# Editing a minibinder against an OsmC family protein

The binder covers a patch on an OsmC family protein from Streptomyces cinereospinus. At its centre is a helix rich in glycine and alanine, whose small residues leave the backbone exposed. The loop after that helix and a neighbouring helical stretch border the patch, and arginines give one side a positive charge.

Target sequence: MTHTGELLGTSTVRVTSAPGRAKLVELPLTPAQVPMGVRDEVARHYQFTDGQFEPMATTLDYLVGAAVACMTGSFGGRLGAIGQNTSNGELTAEGTGSLVVDQGVIRVKAIHVAYTLALDEQVDEAKARRAHDTHARYCPVARSIGACIELTSDLTLRSTS

Starting binder, 87 residues: MKKMTVEEAVALINAAKNYEELMYAVGKTNRAIGKSDLSDEEKEEIYEEILEQTRRAGKIDARALLQGAEFLDPSFLRALERVLARR

A model of the two together, with the target as the first chain:
């Protein structure tokens, strides 16, 4: 049994610089390298011009994506406990990270997650909303970054036929 | 009302490939057995057997189930606590 504060393990990744302001990230058990670069407001902040880079997802996009994915998984598990399946696209999420400049440096100030759930007729809606209201408490990424980045979410239920 | 058997519940839980599928299998098990006419003590015995068989197969991390505890019935939670005490 691992007690609070004990080392559970480590996460090791490798990063190599590539042309066009890109970084290639090697992740565990992931054969393809993940390219991360610059685009839009990030490229403009660094005053890059057309032709100096190939627009692609930024490290900040991946930070937002990791947070949203983790929160969605935690919510999905809680929905599973009340009898709501989420394995076939019943739960989807759209995350929006708010980027600001903080003392000359871009950072993510907040992430909002907009969930849409096709609620099964047999599943209690009040339980689904309770599962939503506290799911970030159980999300490893939310617990890791929530002191620095404001994390919020809302839940929209859609009809099933 | 068809009751889920221990064998059906164990098979469903053991087929889960990730946390969401595991919690769904557990929730389905809890609902099916929880709605039965069995006494709380009989339900607890059945839940304990299911949890012990899935623990022995190395499939279940019983601590992960506690994250959904507010949605599981008391007899399931009592069975889970006993299985956790065995390690």

The binder approaches with two helices. From helix 2, Tyr19, Glu20, Met23 and Tyr24 lie along the target between Gly73 and Asn85. From helix 4, Gln67, Glu70 and Phe71 meet the area around target Arg78, Ala81 and Arg130, while Arg63 reaches the target's N-terminus.

All structures and effects on binding described here come from computation, not experiment. Each variant is made from and compared with the baseline, meaning the best design so far.

## Glu20 to Asp

Q: Binder Glu20, in helix 2, rests against target Gly73 and Gly76. What happens when it is shortened to Asp?

A: The variant ranks far worse, and the starting design remains the baseline. The binder can no longer be placed reliably on the target. Asp keeps the charge but is one methylene shorter, so the reach of Glu probably matters for covering these glycines.

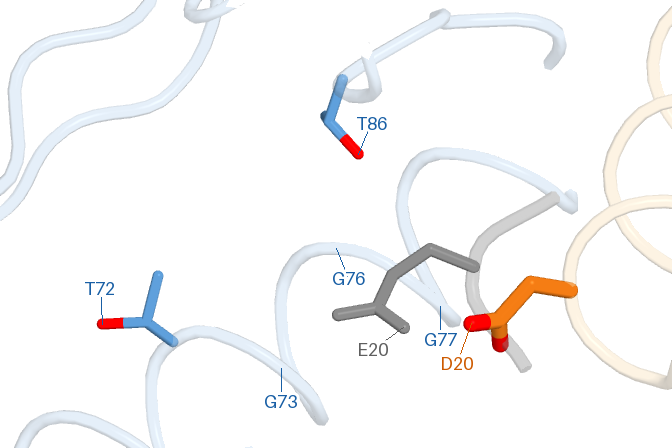
Glu20 to Asp, with the old side chain in gray, the new one in orange, and target residues including Gly73, Gly76 and Gly77 in blue. In every panel, a dashed line is a polar contact in that particular model; a bond that most other predictions lack is treated as absent in the text.

## Tyr19 to Arg

Q: Binder Tyr19, in helix 2, lies on target Gly77. How does Arg fare in its place?

A: Predicted binding is essentially unchanged, so Tyr stays. Arg19 makes no lasting contact, while binder Arg31 gains a hydrogen bond to the backbone of target Gln122. Either the tyrosine contributes little or the new bond offsets its loss.

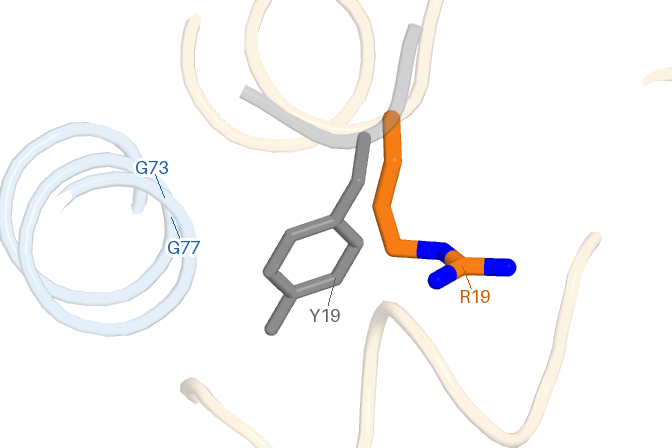
Tyr19 to Arg, beside target Gly73 and Gly77.

## Arg55 to Tyr

Q: Binder Arg55, in helix 3, has no consistent contact with the target. What does an edit to Tyr do?

A: The variant ranks about the same and is not kept. Tyr55 does not engage the target either, which likely explains why trading a charge for a ring matters so little.

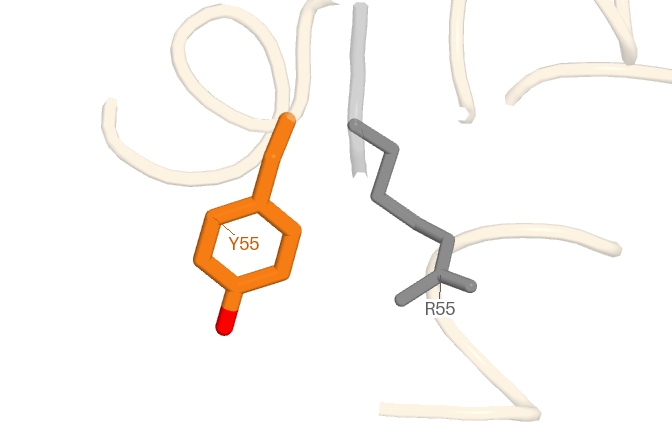
Arg55 to Tyr, with no target residue near enough to draw.

## Thr54 to Val

Q: Binder Thr54, also in helix 3, sits outside the interface. What if it becomes Val?

A: The ranking hardly moves, and the baseline stands. Val replaces a hydroxyl with a methyl in a side chain of similar shape. It also stays off the target, so the binding face is probably undisturbed.

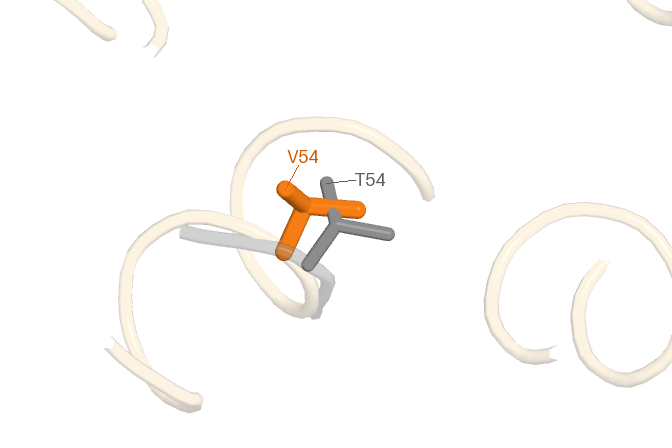
Thr54 to Val, with no target residue in range.

## Arg31 to Met

Q: In the baseline, binder Arg31 in helix 2 has no stable partner on the target. How does Met compare?

A: This variant ranks better and becomes the baseline. Met31 grazes target Ile82 and Gly83. Elsewhere, binder Leu72 settles against target Ala81, and binder Tyr24 loses its contact with target Gly80. A flexible, uncharged side chain may suit this nonpolar helix end better than Arg does, though the shifts nearby could also contribute.

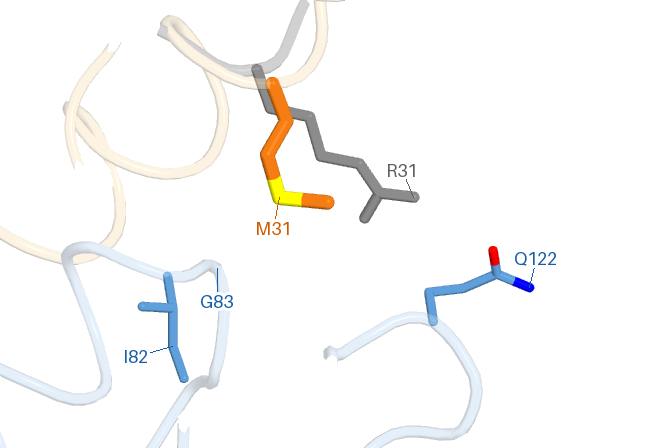
Arg31 to Met, near target Ile82, Gly83 and Gln122.

## Lys59 to Arg

Q: Binder Lys59 lies in a loop and makes no regular contact with the target. What follows from changing it to Arg?

A: Predicted binding stays about level, and Lys is retained. Arg59 finds no partner either, although binder Tyr24 regains its contact with target Gly80. Exchanging positive side chains outside the interface appears to matter little.

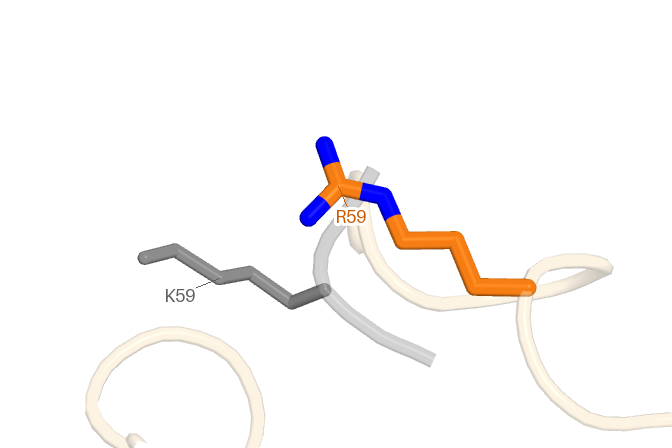
Lys59 to Arg, with the old binder overlaid on the new pose and no target residue close enough to show.

## Glu70 to Gly

Q: Binder Glu70, in helix 4, forms a salt bridge with target Arg78 in the baseline. What is the effect of Gly here?

A: Predicted binding is reduced, and the edit is dropped. Gly70 has no hold on the target. Binder Tyr19, Gln67 and Phe71 also lose their contacts with target Gly77, Tyr138 and Lys127, respectively. The missing charge pair is the likely cause, and the flexibility of glycine may loosen the helix too.

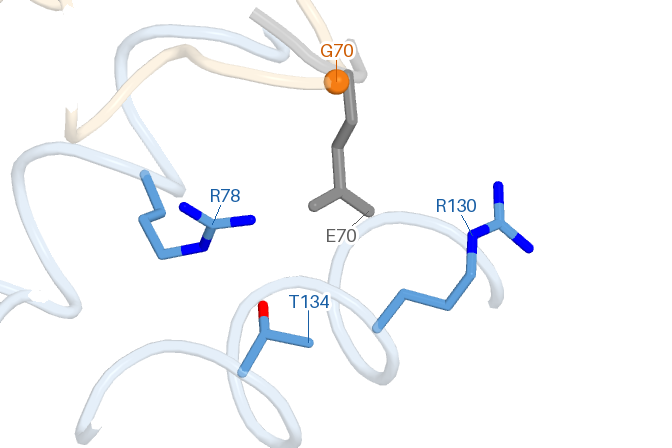
Glu70 to Gly, facing target Arg78, Arg130 and Thr134.

## Glu70 to Arg

Q: What if binder Glu70, paired with target Arg78, becomes Arg instead?

A: The variant ranks far lower, so Glu stays. No dependable bound arrangement emerges. The edit removes the salt bridge and brings a positive charge toward target Arg78 and Arg130, which would be expected to repel it.

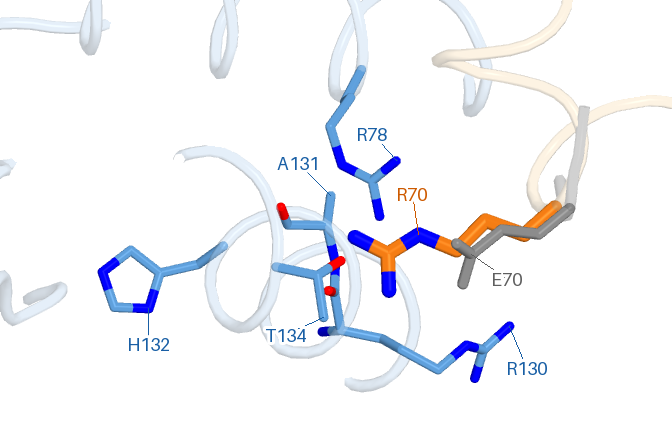
Glu70 to Arg, overlaid on the earlier design's pose, near target residues including Arg78, Arg130 and Thr134.

## Gly27 to Ala

Q: Binder Gly27, in helix 2, lightly brushes target Gly80 and Ala81. How does the design respond to Ala?

A: Predicted binding is greatly reduced, and Gly is retained. The modelled complex is too uncertain to read contacts from. A plausible explanation is that the binder and target helices pass so closely here that even a methyl group pushes them apart. A residue can matter for the room it leaves.

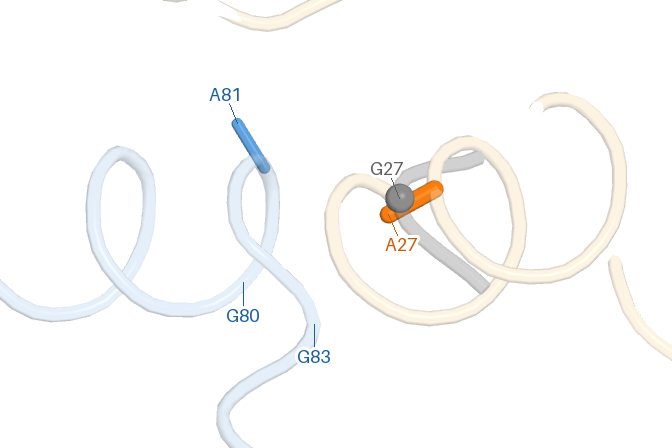
Gly27 to Ala, opposite target Gly80, Ala81 and Gly83.

## Glu70 to Gln

Q: Binder Glu70 pairs with target Arg78 through its carboxylate. What happens with Gln, an amide of nearly the same shape?

A: It ranks far worse, leaving the baseline in place. The binder's position on the target becomes uncertain. Gln can form hydrogen bonds but has no charge, so together with Gly and Arg it suggests that the negative charge is what counts. The contacts do not explain why Gly is less damaging than Gln.

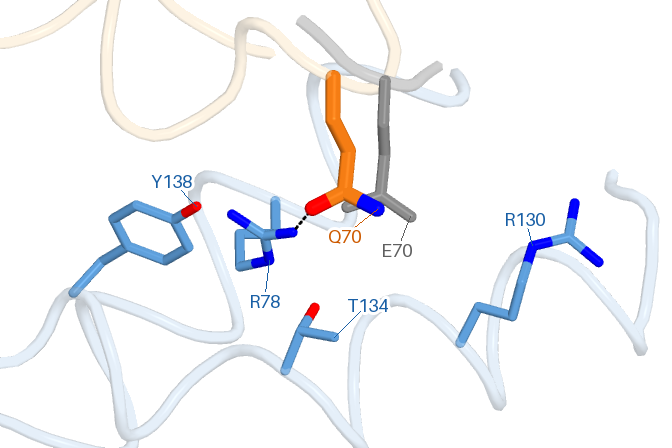
Glu70 to Gln, with target Arg78, Arg130, Thr134 and Tyr138.

## Gly68 to Asn

Q: Binder Gly68, in helix 4, lightly brushes target Ala81. How does the design respond to Asn?

A: Predicted binding is greatly improved, and Asn68 joins Met31 in the baseline. Asn68 forms a hydrogen bond with target Arg78 and nestles against both Arg78 and Ala81. Binder Tyr24, Met31 and Glu70 gain contacts with target Gly80, Gln122 and Arg130, respectively, while binder Phe71 leaves target Lys127 and binder Leu72 leaves target Ala81.

Unlike position 27, this site seems to have spare room. Asn probably fills it while offering the target arginine another polar partner.

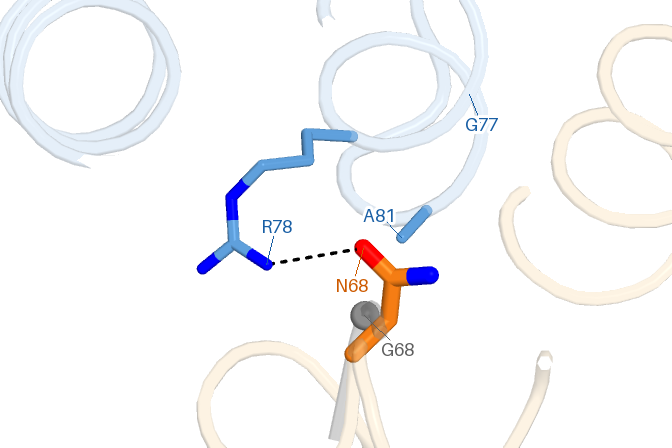
Gly68 to Asn, beside target Gly77, Arg78 and Ala81.

## Met1 to Gly

Q: The binder's own Met1, in its N-terminal loop, has no persistent contact with the target. What comes of replacing it with Gly?

A: The variant ranks about level with the baseline and is not adopted. Gly1 is likewise unengaged. Binder Tyr24 loses touch with target Gly80, and binder Met31 with target Gln122, which suggests that these particular contacts are marginal.

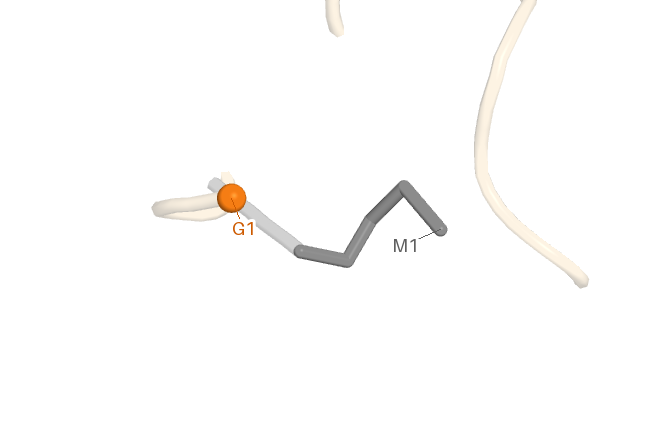
Binder Met1 to Gly, with no target residue close enough to appear.

## Ile33 to Val

Q: Binder Ile33 belongs to helix 2 but does not engage the target. Where does the smaller Val rank?

A: It ranks about the same, so Ile remains. Val33 also stays out of the interface, and the binder apparently tolerates a slightly smaller nonpolar side chain here.

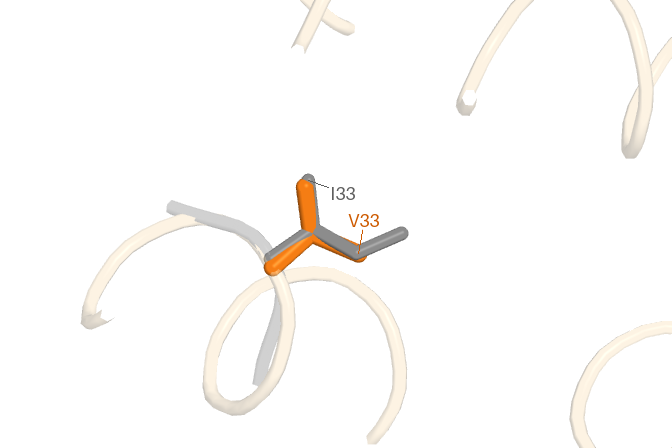
Ile33 to Val, with no target residue within drawing distance.

## Tyr24 to Phe

Q: Binder Tyr24, in helix 2, lies across target Gly80, Gly83, Gln84 and Asn85. What happens with Phe, which lacks the hydroxyl?

A: Predicted binding is effectively unchanged, and the baseline keeps Tyr. Phe24 covers the same target residues. The ring therefore seems to supply the contact, lying against the helix end and loop with little help from the hydroxyl.

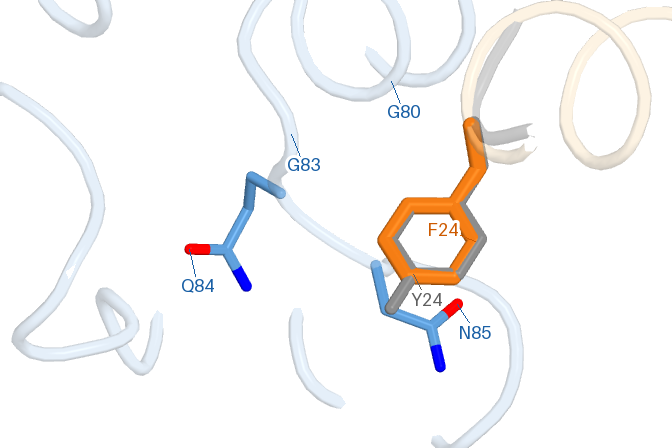
Tyr24 to Phe, against target Gly80, Gly83, Gln84 and Asn85.

## Phe71 to Ile

Q: Binder Phe71, in helix 4, sits among target Arg78, Ala81, Ile82, Arg130 and Ala131. How does Ile, another nonpolar residue, compare?

A: The variant ranks far lower and is set aside. The prediction yields no trustworthy complex. Phe spans two target helices, and the shorter, branched Ile probably cannot fill that space as a flat ring does. Nonpolar character alone appears insufficient.

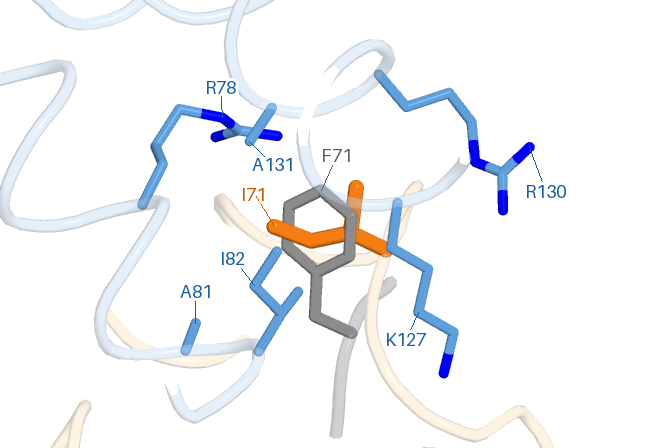
Phe71 to Ile, among target Arg78, Ala81, Ile82, Lys127, Arg130 and Ala131.

## Met31 to His

Q: Binder Met31, in helix 2, now leans on target Gly83 and Gln122. What does His do there?

A: Predicted binding is reduced, so Met stays. His31 keeps no stable contact with the target, much like the original Arg. Of the three, only Met is both flexible and nonpolar, which may let it settle against this edge of the site.

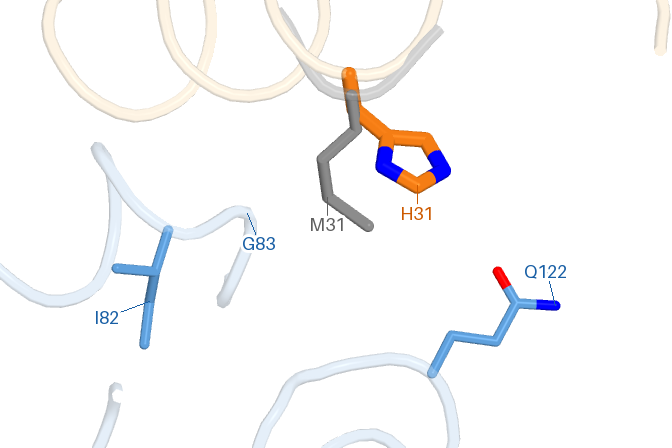
Met31 to His, near target Ile82, Gly83 and Gln122.

## The design with Arg31 to Met and Gly68 to Asn

The best design overall carries these two edits. It ranks far better than the starting design, and its interface is predicted with confidence.

Final sequence: MKKMTVEEAVALINAAKNYEELMYAVGKTNMAIGKSDLSDEEKEEIYEEILEQTRRAGKIDARALLQNAEFLDPSFLRALERVLARR

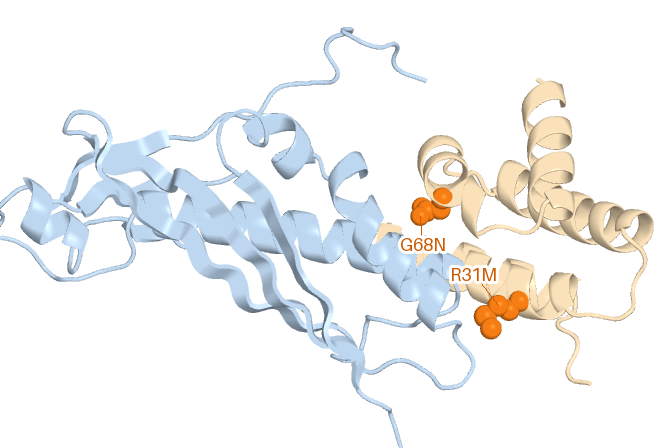
The whole final complex, with the target in pale blue, the binder in pale orange, and binder Met31 and Asn68 as orange spheres.

## What this target wants from a binder

The predictions favor a helix 4 that surrounds target Arg78. Binder position 70 calls for a negative charge, with Glu bridging to target Arg78 and Arg130 in the final design. Asn at 68 adds a hydrogen bond and a close fit, and Phe at 71 supplies a ring between the target helices. Binder Gln67 also hydrogen-bonds to target Arg78 through its own backbone, but like binder Met23 and Arg63, it contacts the target without being tested by any variant.

Along helix 2, the predictions favor a close fit to the target's glycine-rich surface: the full length of Glu at 20, an aromatic ring at 24, Gly at 27, and flexible, nonpolar Met at 31. Position 19 accepts Arg as well as Tyr.

The edits to avoid, by these predictions, are shortening binder Glu20, enlarging Gly27, putting His or Arg at 31, removing or reversing the charge at 70, and trading the ring at 71 for Ile. The edits tried outside the interface, at binder positions 1, 33, 54, 55 and 59, leave predicted binding about where it is.